# Replacements in a minibinder against a bacterial AAA family ATPase

The target is a bacterial AAA family ATPase.

Target sequence: MNQGRIIVITGSPGTGKTTTASIVAKESNMDKSVHMHTDDFFHYLSKGAIPPHLPESNEQNLVVIEAFLEAAKRYARGGYDVIVDGIVGPWFLEPWKALAQEDYEVHYIVLRASMEIRLRSKLKSVLIVQYLKILYNRN

Starting binder: MSEKIEILVEFKEPNGTVAVAIIDDKMYLIFDIGGKTFRYPADISEDTSDEELSKIIEEARKKAEEEYKKAQ

Backbone model:
Amino acid sequence: MNQGRIIVITGSPGTGKTTTASIVAKESNMDKSVHMHTDDFFHYLSKGAIPPHLPESNEQNLVVIEAFLEAAKRYARGGYDVIVDGIVGPWFLEPWKALAQEDYEVHYIVLRASMEIRLRSKLKSVLIVQYLKILYNRN
Amino acid sequence: MSEKIEILVEFKEPNGTVAVAIIDDKMYLIFDIGGKTFRYPADISEDTSDEELSKIIEEARKKAEEEYKKAQ
């Protein structure tokens, strides 16, 4: 199968998720890749948007994340290496875990250390890219 | 004296977690298998080739799996 992968890069604020995800997507070992940022799907809301941190936004947030997940699945079925970055709280983790039950290749990567120096940021990106290459080449 | 442990990244797998960490300024691979932790020094840097990195990780993983089996 030439189906792509879904790579979830998450971690606390300040760990360099977006920068790392951008590098990982550009240096993918696959022929094509996409970097998807969850905030973009919230920004698409044009009318009736509720700030996502408010309790009354829960139904909205579920719709947005489910739409985002369907887009990620569609790219994966198109053969893209799909790099997802964003804050994944406990409420969003279960939909991502369910992807493995739906025959998608999903990898969940948690950034821990701060990206206060560029050397550590580059090292994280290199480690992630090479780890994913090992998994891609494994039989 | 306490160790200074800095975890850089964790790869969450169904059967356990693989972490890359710096412990007292040295790189380690830390495997969590069946609730037990196995750590191995790893000579990994930005200069490490793809092939060498793959070898380092796979050799450490196999050693961790063997040690886990012996502890069962």

Every structure and binding outcome here comes from a computed prediction of the interface, not from measurement.

## Glu6Lys

For the Glu6Lys mutant, predicted affinity falls relative to the template, the best design so far and here the starting binder. Glu6, on the binder's first strand, forms a salt bridge with target Arg120. Lysine would put two positive charges together, which may explain why the mutant cannot be placed reliably on the target. The template stays.

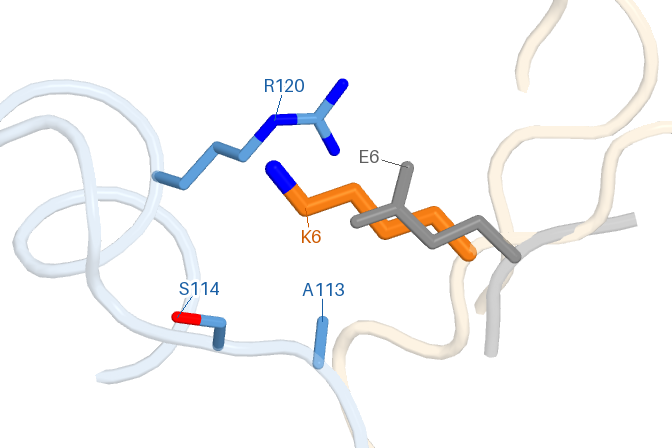
Glu6Lys overlaid on the template pose, with the old side chain gray, the new one orange, and target Ala113, Ser114 and Arg120 blue. The close-ups each come from a single predicted structure, whose polar contacts are dashed; the text goes by what most predictions agree on, which may be fewer bonds.

## Leu8Val

The binder bearing Leu8Val is predicted to engage the target more tightly than the template does. On the first strand, Leu8 makes a backbone hydrogen bond with target Arg112 and rests against Lys124. Valine loses the Lys124 contact but keeps the bond and adds another to target Ala113, while binder Glu6 settles against target Arg120. A β-branched side chain favors an extended backbone, so it probably helps the two proteins pair their strands. This mutant becomes the template.

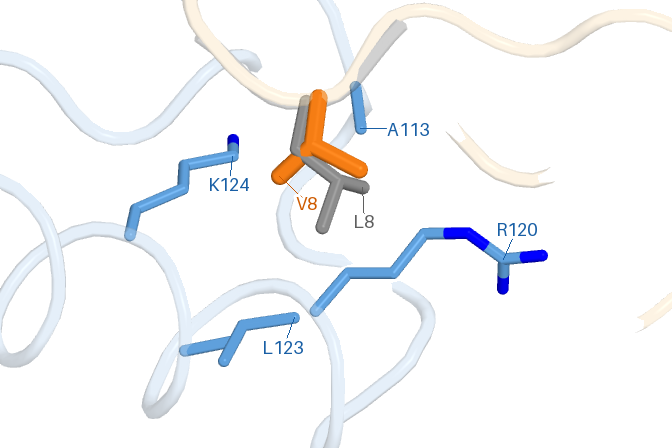
Leu8Val with target Ala113, Arg120, Leu123 and Lys124.

## Ile7Met/Glu13Met/Asp50Glu

Introduced into the binder, Ile7Met/Glu13Met/Asp50Glu severely compromises predicted affinity. In the template, first-strand Ile7 lies against target Arg112, Glu13 hydrogen-bonds to target Tyr131, and helical Asp50 engages target Gln130 and Lys133. The methionines remove a β-branched residue and a polar contact, while glutamate lengthens the acid's reach. No dependable complex emerges, and the three effects cannot be separated.

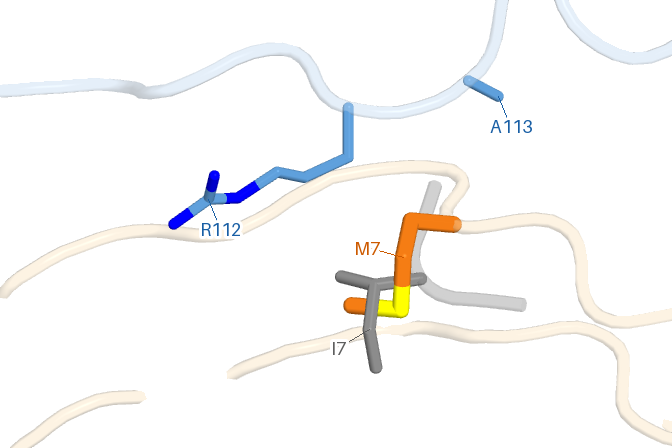
Ile7Met overlaid on the template pose beside target Arg112 and Ala113.

## Glu6Arg/Val9Trp/Glu10Met

For Glu6Arg/Val9Trp/Glu10Met, computed affinity drops far below the template's. Binder Glu6 and Glu10 form salt bridges with target Arg120 and Arg112, respectively, and Val9 nestles against target Leu127 and Ile128. The mutant removes both acids and puts a bulky indole in valine's place. Repulsion or crowding could contribute, but its binding geometry is too uncertain to tell.

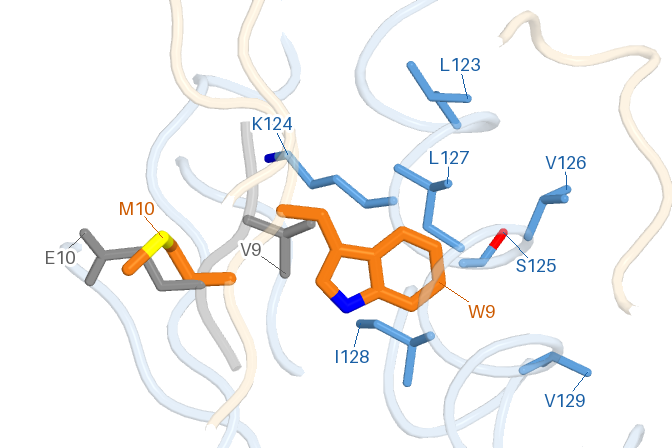
Val9Trp and Glu10Met overlaid on the template pose, with target Leu123 through Val129.

## Glu10Ser/Lys12Glu/Asp50Pro

The binder bearing Glu10Ser/Lys12Glu/Asp50Pro is expected to hold the target much less tightly than the template does. Serine cannot reproduce the Glu10 salt bridge to target Arg112. Glutamate reverses the charge of Lys12, which lies across target Tyr108 and Val110, and proline removes the acid that pairs with target Lys133. With no trustworthy model of the complex, the loss belongs to the set as a whole.

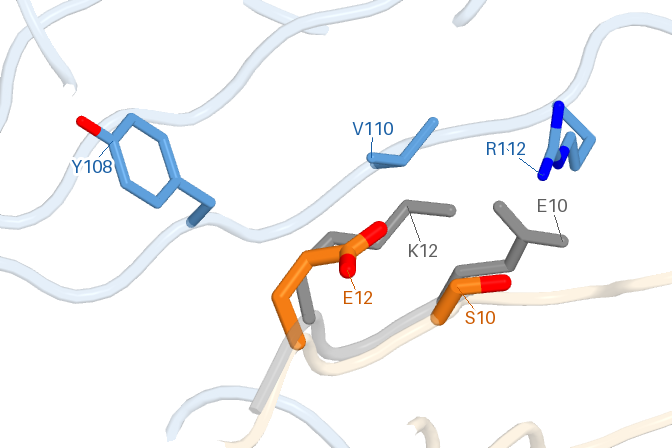
Glu10Ser and Lys12Glu with target Tyr108, Val110 and Arg112.

## Glu10Arg/Glu46Asp/Arg61Glu

Introducing Glu10Arg/Glu46Asp/Arg61Glu greatly weakens predicted binding. Binder Glu10 turns from a partner of target Arg112 into a like charge, and loop residue Glu46, which touches target Lys122, is shortened. Arg61Glu should relieve repulsion between the binder's helix and target Arg138, but any such benefit fails to rescue the combination, which has no well-defined bound position.

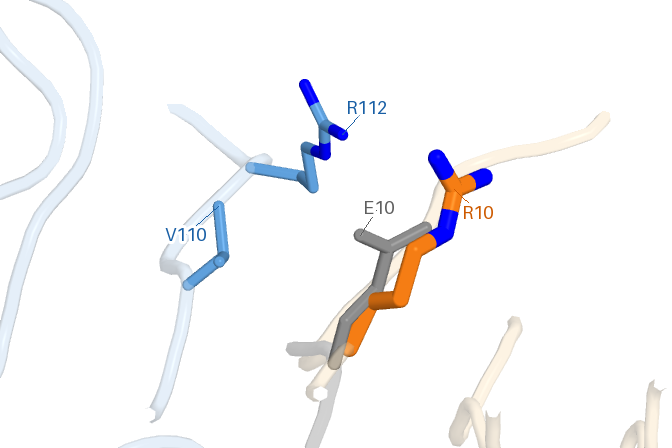
Glu10Arg overlaid on the template pose beside target Val110 and Arg112.

## Met27Leu/Glu46Asp/Ser54Asp

For Met27Leu/Glu46Asp/Ser54Asp, modelled affinity falls steeply. In the template, Met27 on the third strand meets target Leu123, Glu46 meets target Lys122, and helical Ser54 meets target Ile134. An aspartate beside that isoleucine could be costly to desolvate, although the mutant yields no reliable complex to check. Glu46Asp appears in two unfavorable sets, neither of which isolates it.

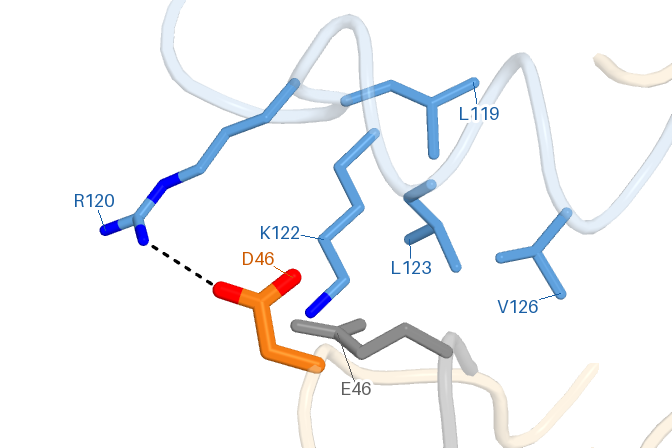
Glu46Asp with target Leu119, Arg120, Lys122, Leu123 and Val126.

## Phe11Val

The binder bearing Phe11Val is predicted to engage the target less tightly than the template does. First-strand Phe11 sits among target Ile109, Ile128 and Tyr131, between a strand and a helix. Valine reaches these residues and Leu127 too, but the binder shifts. Its Glu13 and Val18 gain packing against target Tyr131, while Glu6 loses target Arg120 and Ile7 loses its backbone bond to target Ala113. The larger ring probably fills this hydrophobic space better, and Phe11 stays.

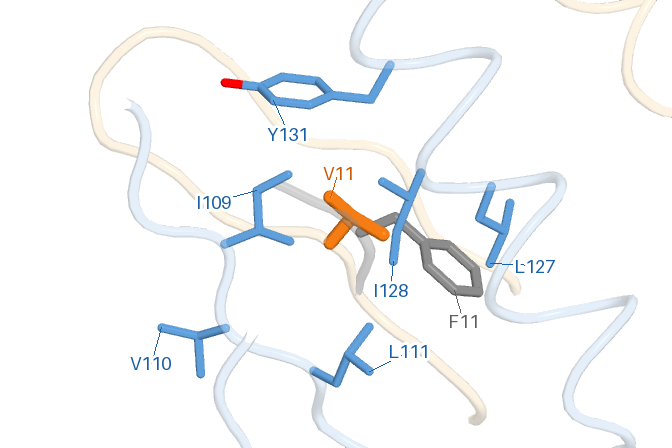
Phe11Val with the template overlaid on the new pose, among target Ile109, Leu127, Ile128 and Tyr131.

## Arg61Asn

Introduced into the binder's helix, Arg61Asn leaves predicted affinity about the same. Arg61 sits near the like charge of target Arg138, which asparagine only grazes. Elsewhere the binder gains contacts with target His107, Val126 and Leu127, but loses the Glu6 salt bridge and Glu10's packing against target Arg112. These changes may offset one another, and the replacement is not kept.

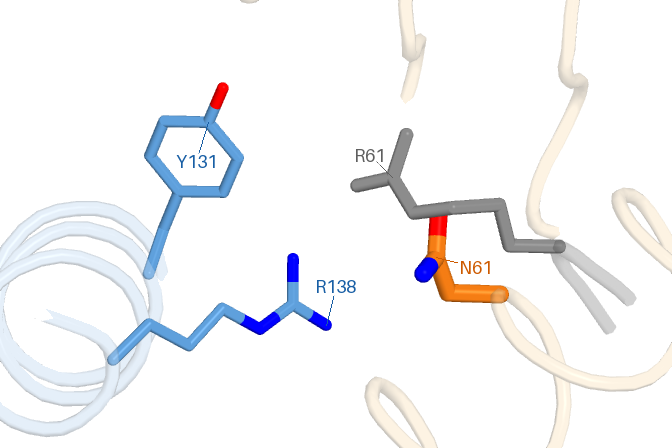
Arg61Asn with target Tyr131 and Arg138.

## Phe11Asp/Glu13Leu/Glu46Lys

For Phe11Asp/Glu13Leu/Glu46Lys, expected affinity falls sharply. Aspartate brings a charge to Phe11's hydrophobic site, leucine cannot make Glu13's hydrogen bond to target Tyr131, and lysine places a positive charge near target Lys122. No credible bound arrangement is found. Losing the ring is a plausible cause, given Phe11Val, but the other replacements may contribute.

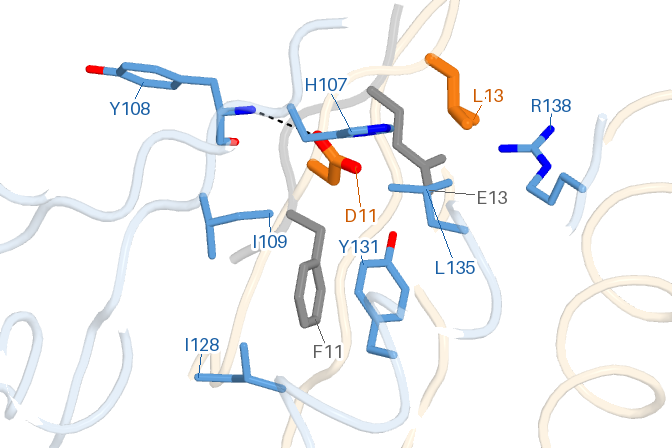
Phe11Asp and Glu13Leu with target His107, Ile109, Ile128 and Tyr131.

## Val9Ile/Asp50Ala/Leu53Ile

The binder bearing Val9Ile/Asp50Ala/Leu53Ile is predicted to grip the target more tightly than the template does. Ile9 keeps valine's contacts with target Leu127 and Ile128 and also reaches Leu111 and Lys124. On the helix, Ala50 gives up polar bonds to target Gln130 and Lys133 and simply rests against Gln130, as position 53 does before and after.

Binder Val8 and Met27 both gain target Leu119, Glu6 moves from target Arg120 to Ser114, and Ile7 loses its backbone bond to target Ala113. Broader hydrophobic packing may outweigh the lost polar bonds, though no single replacement can take the credit. All three enter the template.

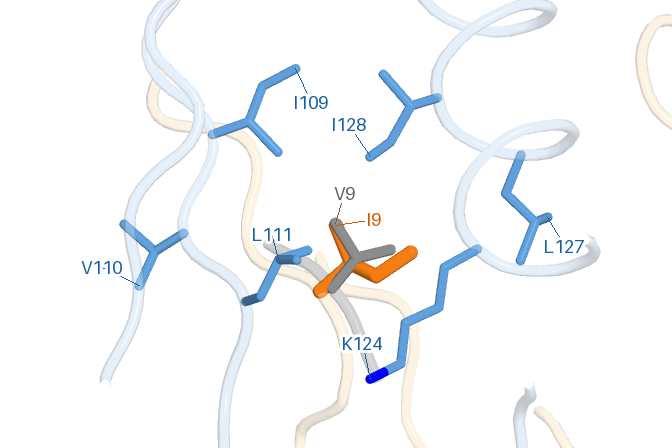
Val9Ile with target Leu111, Lys124, Leu127 and Ile128.

## Glu10Trp

Introduced into this template, Glu10Trp roughly conserves computed affinity. Tryptophan forfeits the salt bridge to target Arg112, but keeps the backbone bond to target Val110 and adds packing against it. The exchange appears even, suggesting that this salt bridge is replaceable. The template retains Glu10.

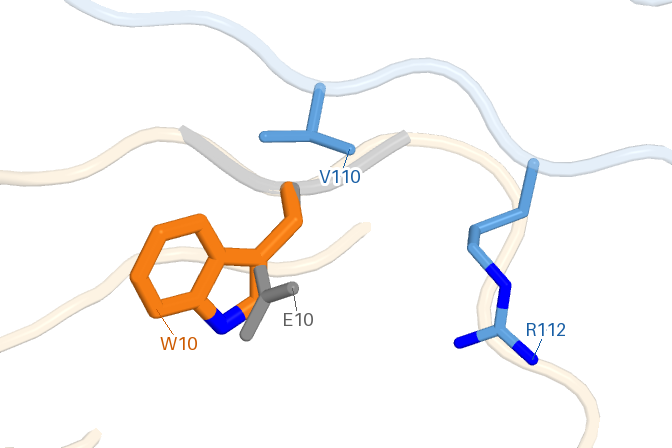
Glu10Trp with target Val110 and Arg112.

## Ala50Thr

For Ala50Thr, predicted affinity stays about level. Both side chains lean from the binder's helix onto target Gln130, and threonine's hydroxyl gains no hydrogen bond to the target. The extra bulk seems tolerated without benefit, so alanine remains.

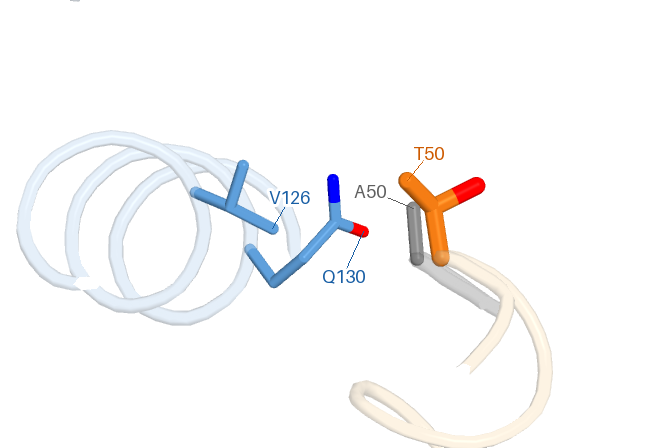
Ala50Thr with target Val126 and Gln130.

## Val8Leu

The binder bearing Val8Leu is modelled as binding less tightly than the template. Restoring leucine preserves the backbone bond to target Arg112 but loses valine's packing against Leu119 and Lys124. Binder Met27 also parts from target Leu119, although Ile44 gains target Leu123. Valine is thus favored in two backgrounds with different contacts, consistent with a preference for a compact, strand-forming residue, and it stays.

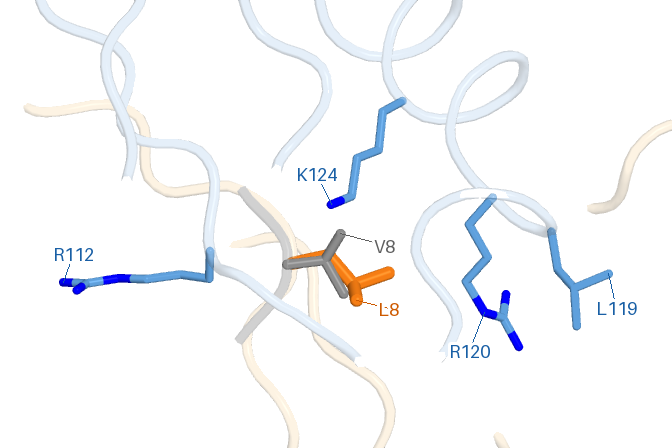
Val8Leu with target Arg112, Leu119, Arg120 and Lys124.

## Lys12Met

Introducing Lys12Met leaves expected affinity essentially unchanged. Methionine keeps lysine's backbone bond to target Tyr108 and its packing across Tyr108 and Val110, while removing a positive charge near target Arg112. That repulsion apparently costs little, and the replacement is not carried forward.

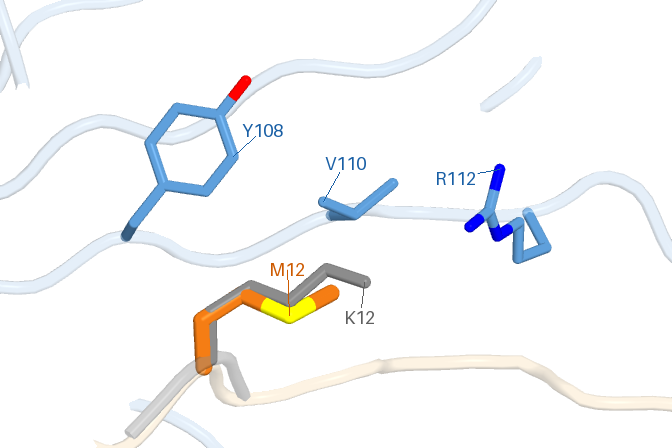
Lys12Met with target Tyr108, Val110 and Arg112.

## Glu6Tyr/Lys12Leu/Ser45Asn

For Glu6Tyr/Lys12Leu/Ser45Asn, predicted affinity rises above the template's. Glu6 hydrogen-bonds to target Ser114 and the Met115 backbone, whereas tyrosine spreads over Ser114, Glu116 and Ile117 in the same loop. Leu12 preserves lysine's contacts with target Tyr108 and Val110 without the charge, and binder loop position 45 only brushes target Leu123 either way. Tyrosine changes the contacts most, but its contribution is not isolated. This mutant becomes the template.

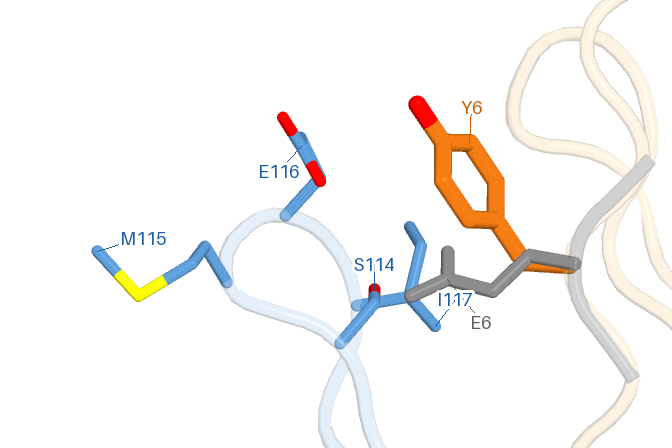
Glu6Tyr with target Ser114, Met115, Glu116 and Ile117.

## Ile7Leu/Phe11Gln/Asp25Asn

Introduced together, Ile7Leu/Phe11Gln/Asp25Asn give a far weaker predicted affinity. Leucine removes β-branching where Ile7 meets target Arg112, and glutamine puts a polar amide where Phe11 meets target Ile109, Ile128 and Tyr131. Binder loop residue Asp25 has only marginal contact with target Ile117. The outcome fits the other Phe11 replacements, but the mutant cannot be positioned with confidence and the cause remains uncertain.

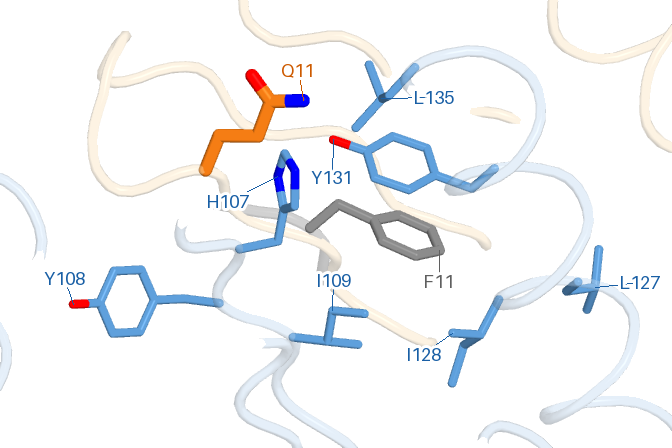
Phe11Gln overlaid on the template pose among target Ile109, Leu127, Ile128 and Tyr131.

## The final design and what the target favors

The best design carries Glu6Tyr/Leu8Val/Val9Ile/Lys12Leu/Ser45Asn/Asp50Ala/Leu53Ile. It is predicted to bind far better than the starting binder, with a confidently modelled interface.

Final binder: MSEKIYIVIEFLEPNGTVAVAIIDDKMYLIFDIGGKTFRYPADINEDTSAEEISKIIEEARKKAEEEYKKAQ

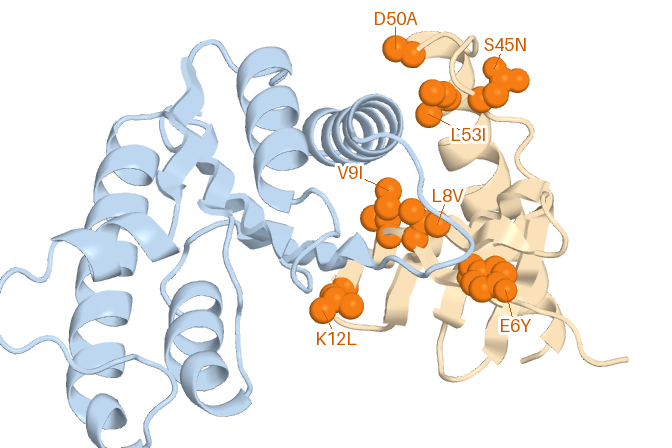
The final complex, with the target pale blue, the binder pale orange, and side chains that differ from the start as orange spheres.

The predictions favor a binder whose first strand pairs with the target's, through backbone bonds from positions 8, 10 and 12 to target Arg112, Val110 and Tyr108. Single replacements support valine over leucine at 8 and phenylalanine over valine at 11. Combined replacements support isoleucine at 9, between the target's strand and helix, and tyrosine at 6, against its loop. Position 10 accepts glutamate or tryptophan, and 12 accepts side chains with a substantial aliphatic portion.

The binder's helix covers target Gln130 with positions 50, 53 and 54, and target Ile134 with 57 and 58. A small neutral residue suffices at 50, and removing the charge at 61 brings no predicted gain.

The predictions disfavor a smaller or polar residue at binder position 11 and a positive charge at 6. Tryptophan at 9, arginine at 10 and aspartate at 46 or 54 also merit caution, although they appear only alongside other replacements.